# Substitutions in a minibinder against a Chloroflexus GCN5-related N-acetyltransferase

The target is a GCN5-related N-acetyltransferase from Chloroflexus.

Target sequence: MNDQPVCQDIPTTITTRDGRTLRVRSLAASDAVLLERMFYRLSPETIYRRFFIAAEHASPELVHKSAKRLAAINPRREAALVALADEQGSEEAIAVARFARLPHNPKVAEASILVRDDYQGTGVGRKLLALLLAEARAAGLERLIFLTHADNTPMIRLAMGLGLPFQGRHADGLYEIHVLLEPQSTTKFEFVRNE

Starting binder: LEEFLELIIEAAVEARKVVSDLIEEYPTVEELEEEFKELLEEVREETGGDEKLYKGAEAIAKTLIRKYKELKEELEEEEQ

This is the structural model for those sequences.
Amino acid sequence: MNDQPVCQDIPTTITTRDGRTLRVRSLAASDAVLLERMFYRLSPETIYRRFFIAAEHASPELVHKSAKRLAAINPRREAALVALADEQGSEEAIAVARFARLPHNPKVAEASILVRDDYQGTGVGRKLLALLLAEARAAGLERLIFLTHADNTPMIRLAMGLGLPFQGRHADGLYEIHVLLEPQSTTKFEFVRNE
Amino acid sequence: LEEFLELIIEAAVEARKVVSDLIEEYPTVEELEEEFKELLEEVREETGGDEKLYKGAEAIAKTLIRKYKELKEELEEEEQ
Repeated sequence: MNDQPVCQDIPTTITTRDGRTLRVRSLAASDAVLLERMFYRLSPETIYRRFFIAAEHASPELVHKSAKRLAAINPRREAALVALADEQGSEEAIAVARFARLPHNPKVAEASILVRDDYQGTGVGRKLLALLLAEARAAGLERLIFLTHADNTPMIRLAMGLGLPFQGRHADGLYEIHVLLEPQSTTKFEFVRNE
Repeated sequence: LEEFLELIIEAAVEARKVVSDLIEEYPTVEELEEEFKELLEEVREETGGDEKLYKGAEAIAKTLIRKYKELKEELEEEEQ
């Protein structure tokens, strides 16, 4: 019933708090090289928070393979947005936000966001995530789940800043952040609390 | 080591997709646990017993096993 492609390929722009302009578009398979270059611009702390382990020492072969996999979006299940800056005549990836529908419940998706260190704290993450939420609503999603380290305060604050109903669940040193998208219902909804 | 890092990176992107794939590949939790035990032994041997890396890998393995059990229970309830 809801087998519509999740991707809406409409280019747009976002502006940082300090006035820098980024172009936003859907991630394409040909963008693997952008993701690879972005990885080498990330601090160890950002890598750890995004990938849960000290992956900054991953071999170039693994980074290349992983970038290709991450760029290979299945539009039936996934959407991914990339924010781009022009750096000396070359477009470079500044931030990526993505979701993928759960295999067993297509109204729920796992989501993530990654922002290059020199653009953190500039509002880019919040603005890119807002665009991803619009894609998620258009795709008929009812809930997003972010998996993060329990000490990832910036991600938790980002989720809280969306202004949507929000629930966290702790397990095994990881933290699941459940965000309910605004359903077209006037009924109060109830968070499931992990108590 | 490289194989396990690849799994962890995939799990960081789509944890529930990775778990769904594991359910298809490993019909029982016992088979999954045995595979992760072998991967963790490989990590210890290849890193010379780096305790911090091993403990991190062990934590992720435990998390994936727990999610495997949770998803398998959900799928069985849906069949009923």

All structures and changes in binding described here are computed, and none has been measured.

## Helix 1 and the turn into helix 2

The first mutant, A11L in helix 1, leaves predicted affinity essentially unchanged. The binder's A11 has no steady contact with the target, and leucine only grazes target L147. Backbone hydrogen bonds from binder A12 to target R50 and from binder A15 to target E110 disappear, while a few contacts form elsewhere. The extra bulk brings no net benefit, and the starting design remains the incumbent.

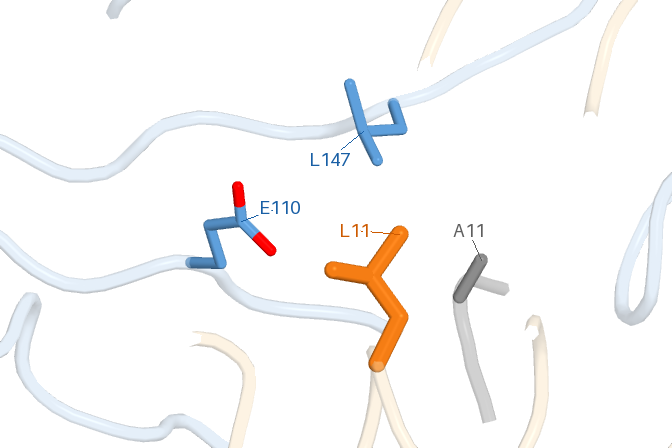
A11L near target E110 and L147, with the old side chain in gray, the new one in orange and target residues in blue. Here and below, any dashes link polar atoms that lie close in one sampled model; the text follows the consensus of the predictions, so the two can differ.

With I8V in helix 1 and K17P in helix 2, predicted affinity decreases. In the incumbent, I8 rests against target I53 and K17 just reaches target P103, but the mutant cannot be placed reliably on the target. Valine shortens a hydrophobic contact and proline can distort a helix, so either substitution could be responsible.

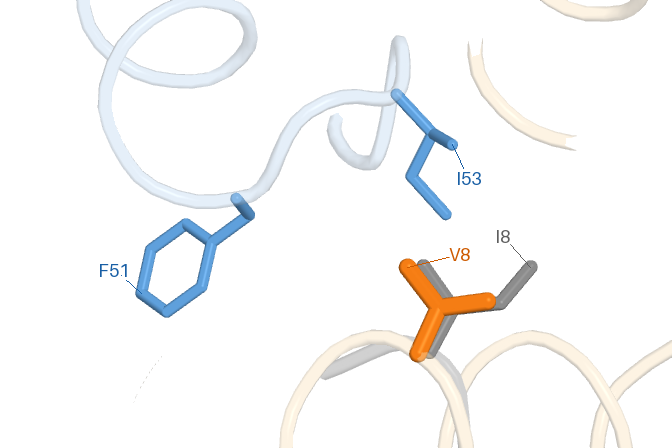
The I8V site with target F51 and I53.

E2G, at the start of helix 1, is computed to be unfavorable. The binder's E2 hydrogen-bonds to target S59 and lies against target L62; with glycine, the binding mode becomes uncertain. Those contacts need not be the cause, since glycine also makes the backbone more flexible and may fray the end of the helix.

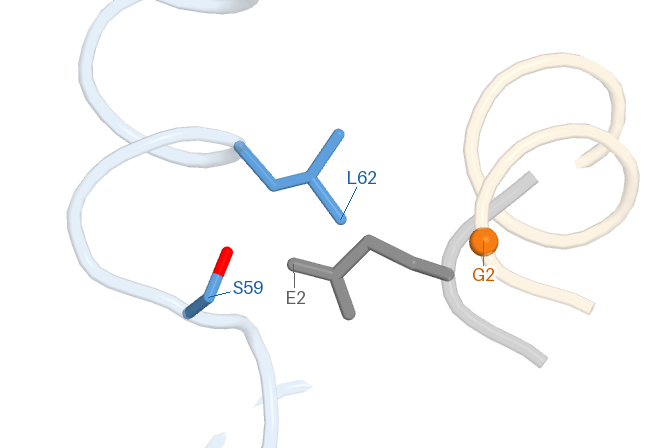
E2G beside target S59 and L62.

The calculation disfavors I9E. The binder's I9 sits against target F51 and L62, and the glutamate mutant has no dependable modelled position. The likely problem is that a carboxylate between these nonpolar side chains would give up water without finding a compensating charge.

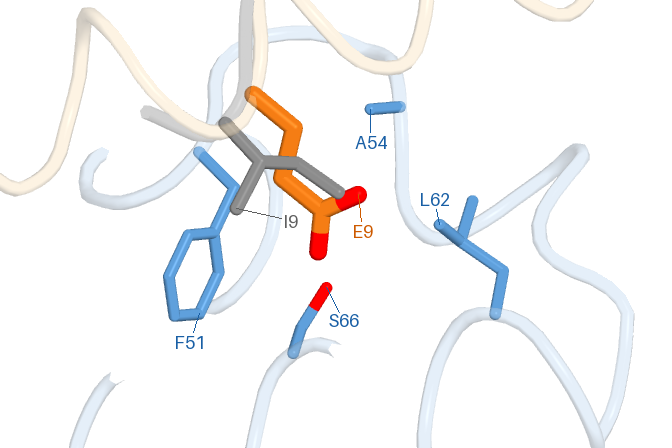
I9E among target F51, A54, L62 and S66.

Combining A12D with E14W makes predicted affinity decrease sharply. The binder's A12 nestles against target F51 and F52, with its backbone hydrogen-bonded to target R50. Binder E14, in the turn after helix 1, touches target A100. The mutant's placement is unreliable, and although a charge against aromatic rings and a bulky indole in the turn are both plausible liabilities, their effects cannot be separated.

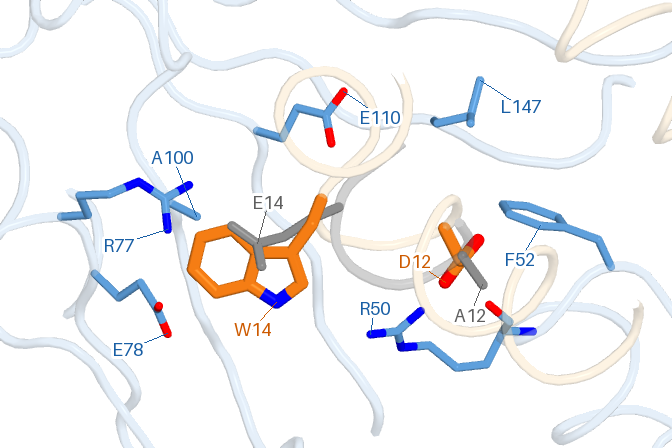
E14W and A12D laid onto the earlier design's pose, with target R50, F52, R77, E78, A100, E110 and L147.

E14N on its own is strongly favored by the calculation. The binder's glutamate lies close to target E78, another negative charge. Asparagine keeps the contact with target A100 and removes that pairing, while binder I8, I9 and K17 gain contacts with target F52, I53 and P103, respectively. A compact, neutral residue probably relieves repulsion and lets the neighboring helices settle. This mutant becomes the incumbent.

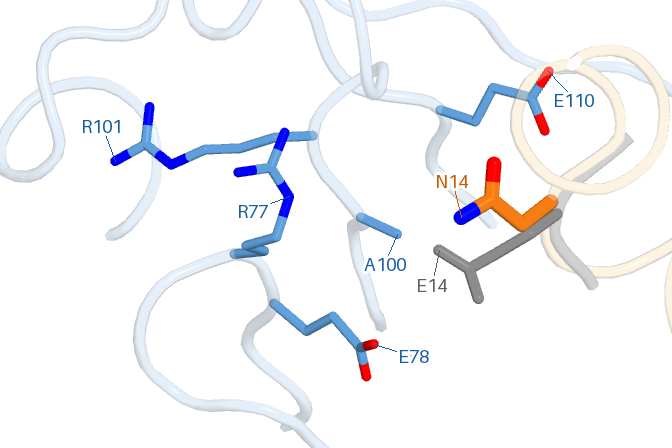
E14N with target R77, E78, A100, R101 and E110.

## The faces of helices 4 and 2

Predicted affinity increases with A59M, in helix 4. The binder's alanine reaches only target L174, whereas methionine also meets target F52, H149 and G173. Its long, flexible, nonpolar side chain appears to fill space that alanine leaves empty. Binder K17 loses its hold on target P103, but the substitution is carried forward alongside E14N.

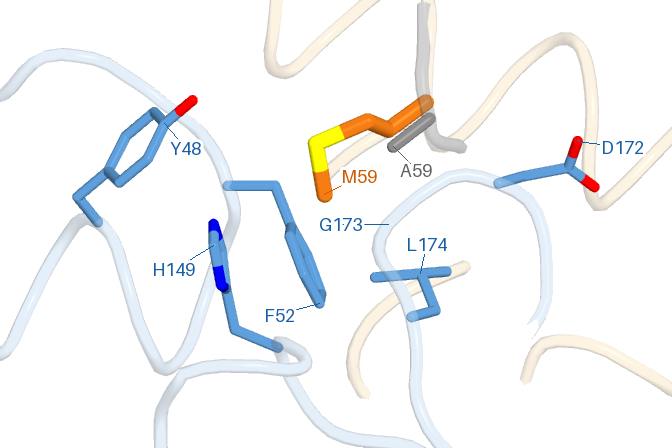
A59M among target Y48, F52, H149, D172, G173 and L174.

The helix 2 pair R16E and K17Q is computed to be favorable. The binder's R16 forms salt bridges with target E110 and E176, and glutamate puts a like charge near both, although it keeps the contact with target L102 and the backbone hydrogen bond to E110. Binder Q17 sits more firmly against target P103 than lysine does, and binder E10 gains packing with target R69. The contacts do not readily explain a gain despite the lost salt bridges, and neither substitution can take the credit alone. Both join the incumbent.

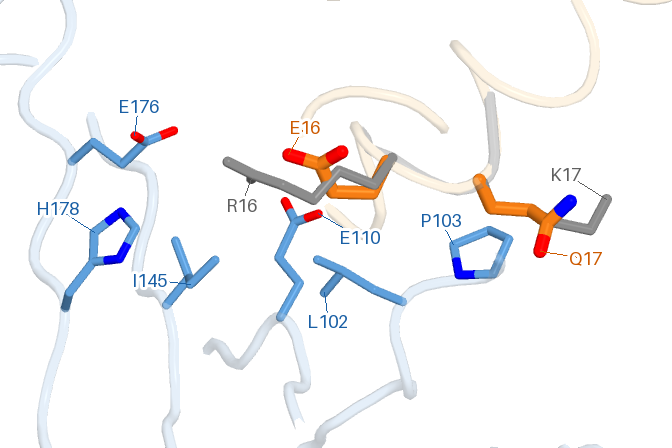
R16E and K17Q with target L102, P103, E110, I145, E176 and H178.

For L53Q, early in helix 4, predicted affinity decreases. The binder's leucine lies against target I53 and H57, and glutamine trades this for a hydrogen bond to the backbone of target A54. Binder I8 also loses target F52, and binder L5 loses target H57. The new polar bond seems a poor return for loosening a hydrophobic cluster, and leucine stays.

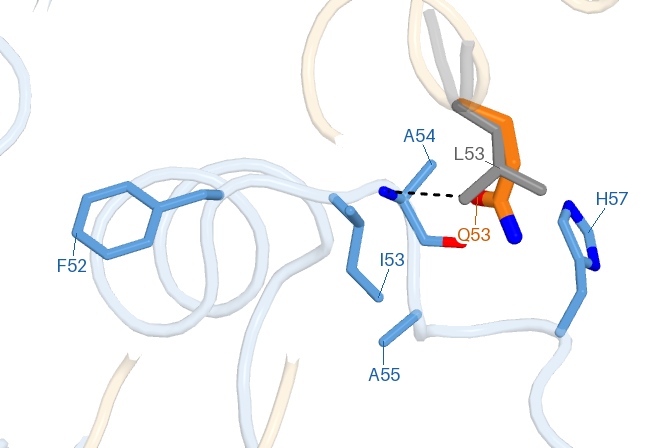
L53Q with target F52, I53, A54, A55 and H57.

## Helix 1 along the target helix bearing L62 and R69

The calculation is indifferent to E6L. The binder's E6 touches target L62 and forms a salt bridge with target K65. Leucine gives up the bridge but keeps L62 and adds target S66, so the added packing may offset the lost charge pair. The incumbent keeps glutamate.

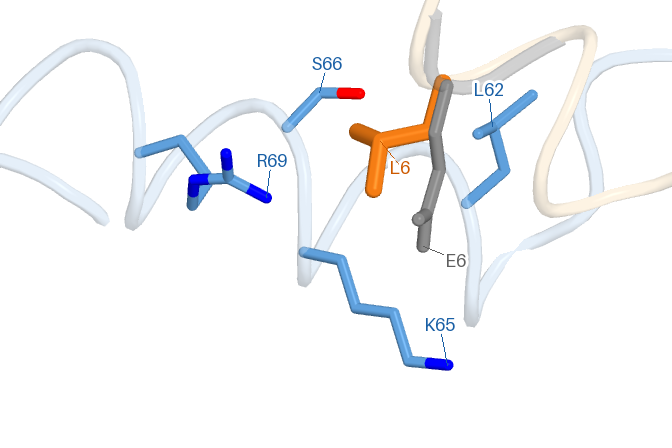
E6L beside target L62, K65, S66 and R69.

E6D together with V13A is disfavored by the calculation. Binder D6 looks well connected, keeping target L62 and K65 while adding a salt bridge to target R69 and a hydrogen bond to target S66. However, binder E10 loses its own bridge to R69. Binder V13 fits against target F51, L70 and R98, whereas alanine makes only glancing contacts. Lost hydrophobic packing is a plausible cause, but aspartate is also a poorer helix former than glutamate, and neither substitution is tested alone.

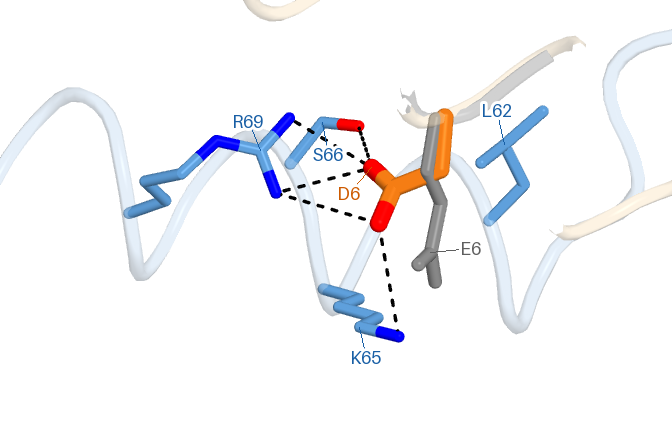
The E6D site with target L62, K65, S66 and R69.

E2S makes no appreciable difference to predicted affinity. Serine gives up the binder glutamate's hydrogen bonds to target S59 and the L62 backbone, and only brushes L62, but it also removes a negative charge near target E61. The glutamate's contacts therefore look dispensable, which suggests that the earlier glycine result reflects backbone flexibility. The incumbent is unchanged.

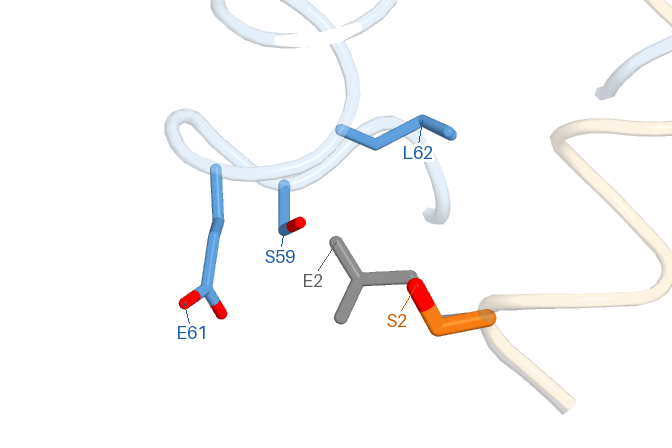
E2S near target S59, E61 and L62.

## The C-terminal half of helix 4

K67R is computed to be neutral. The binder's K67 forms a salt bridge with target E176 while sitting near the positive charge of target R169. Arginine makes no lasting contact, but binder R66 takes over the bridge to E176, which may explain why little changes. Lysine is retained.

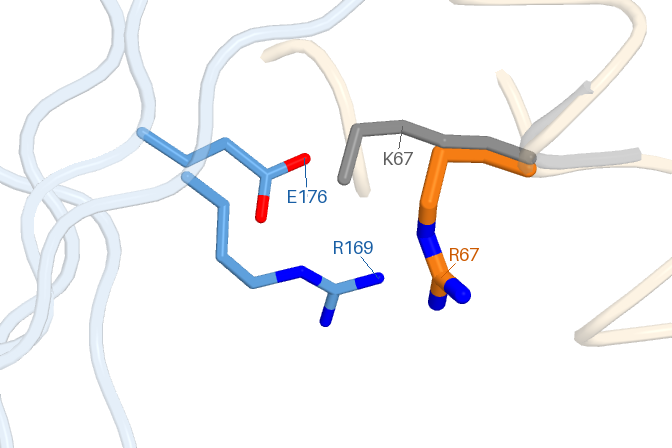
K67R with target R169 and E176.

Predicted affinity holds steady with L71H. Leucine and histidine at this binder position both lie against target H104, although binder L75 loses its contact with that residue in the mutant. This edge of the interface seems to accept either an aliphatic side chain or a polar ring, and the incumbent stands.

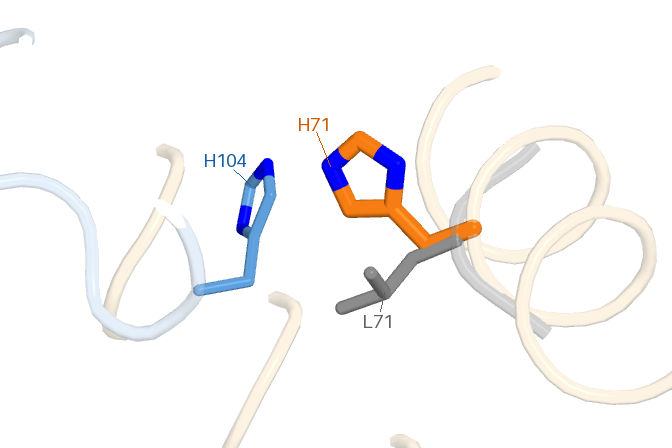
L71H next to target H104.

The calculation neither favors nor disfavors E70Y. The binder's E70, which forms a salt bridge with target R169 in the starting design, only just reaches it in the incumbent. Tyrosine finds no stable partner on the target, so there appears to be little to lose or gain, and it is not adopted.

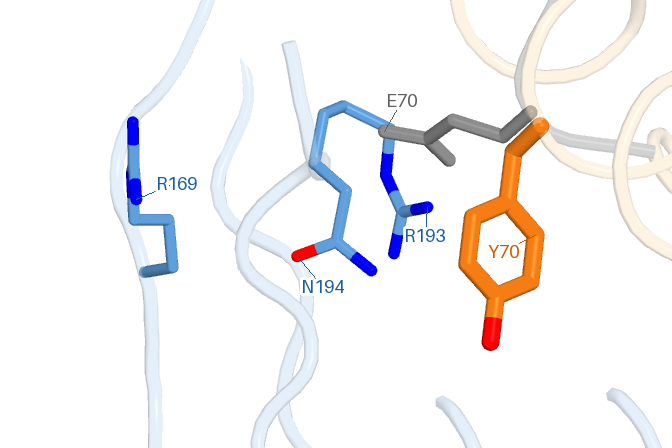
E70Y with target R169, R193 and N194.

## Contacts around target F51, I53 and P103

A large decrease in predicted affinity follows from I8D combined with L71I. The binder's I8 lies against target F52 and I53. Aspartate stays in that patch, also touching target F51 and hydrogen-bonding to the I53 backbone, while binder L5 shifts and binder I9 loses target I53. Binder I71 keeps only a faint contact with target H104. Burying a charge among nonpolar groups is the likelier cause, given that position 71 tolerates histidine, but the pair does not prove it.

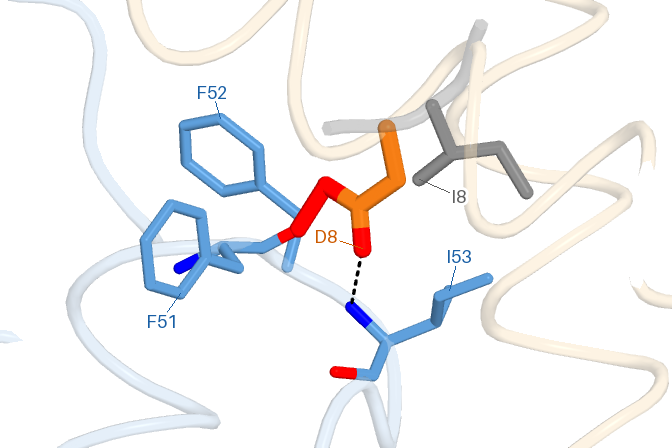
The I8D site with target F51, F52 and I53.

Q17E leaves predicted affinity about where it is. The binder's glutamine rests on target P103, whereas glutamate only skims P103 and target R77 and forms no salt bridge. Firm packing at this position does not seem essential, and the incumbent keeps Q17.

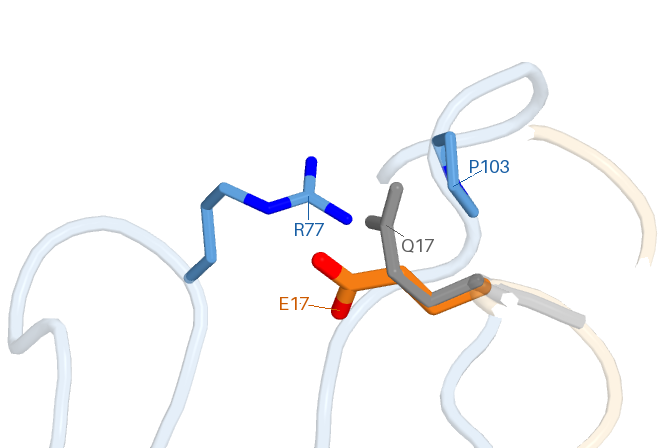
Q17E near target R77 and P103.

The conservative substitution I9V is also computed to be neutral. Valine keeps the binder isoleucine's contacts with target F51 and I53 but no longer reaches target L62 or S66. Set beside I9E, this suggests that nonpolar character matters more here than the full length of the side chain. Isoleucine stays.

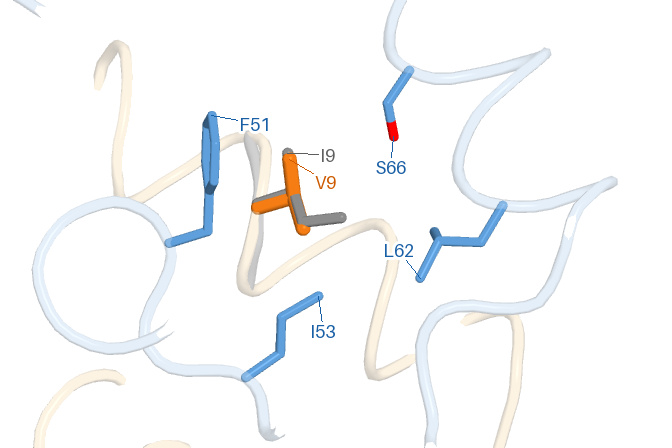
I9V with target F51, I53, L62 and S66.

## The resulting design and what the target wants

The best design carries E14N, R16E, K17Q and A59M. Its predicted affinity is far higher than that of the starting binder, and its interface is modelled with confidence.

Final binder: LEEFLELIIEAAVNAEQVVSDLIEEYPTVEELEEEFKELLEEVREETGGDEKLYKGAEMIAKTLIRKYKELKEELEEEEQ

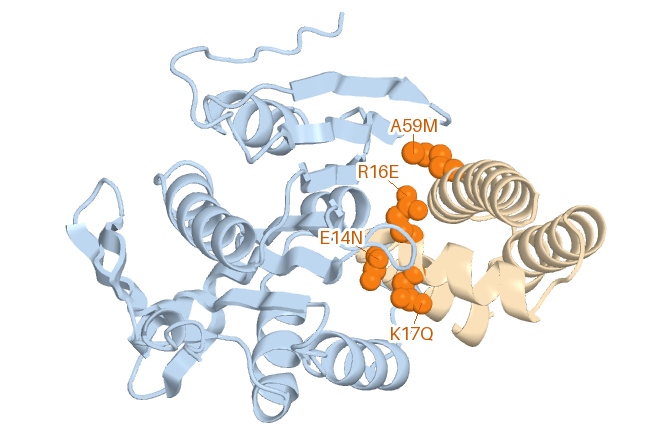
The whole final complex, with the target in pale blue, the binder in pale orange and side chains that differ from the start as orange spheres.

Above all, the predictions favor nonpolar cover for target F51, F52 and I53, supplied by binder I8, I9, A12, V13, L53, M59 and I60. Position 9 accepts isoleucine or valine, position 53 does better with leucine than glutamine, and position 59 benefits from a methionine that reaches target F52, H149, G173 and L174. Every mutant that puts an acid at position 8, 9 or 12 is disfavored, though only I9E isolates the effect. The case for keeping V13 likewise rests on a double mutant.

At binder position 14, near target E78, the predictions strongly favor neutral asparagine over glutamate. In helix 2 they favor E16 and Q17 as a pair, for reasons that remain unclear, so a nearby like charge does not by itself rule out a design.

Binder positions 2, 6, 11, 17, 67, 70 and 71 each accept at least one alternative with no predicted gain. Even at these tolerant sites, the results argue against glycine at position 2 and, less directly, proline at position 17. New hydrogen bonds or salt bridges do not rescue the mutants that lose hydrophobic packing, so the predictions favor preserving that packing first.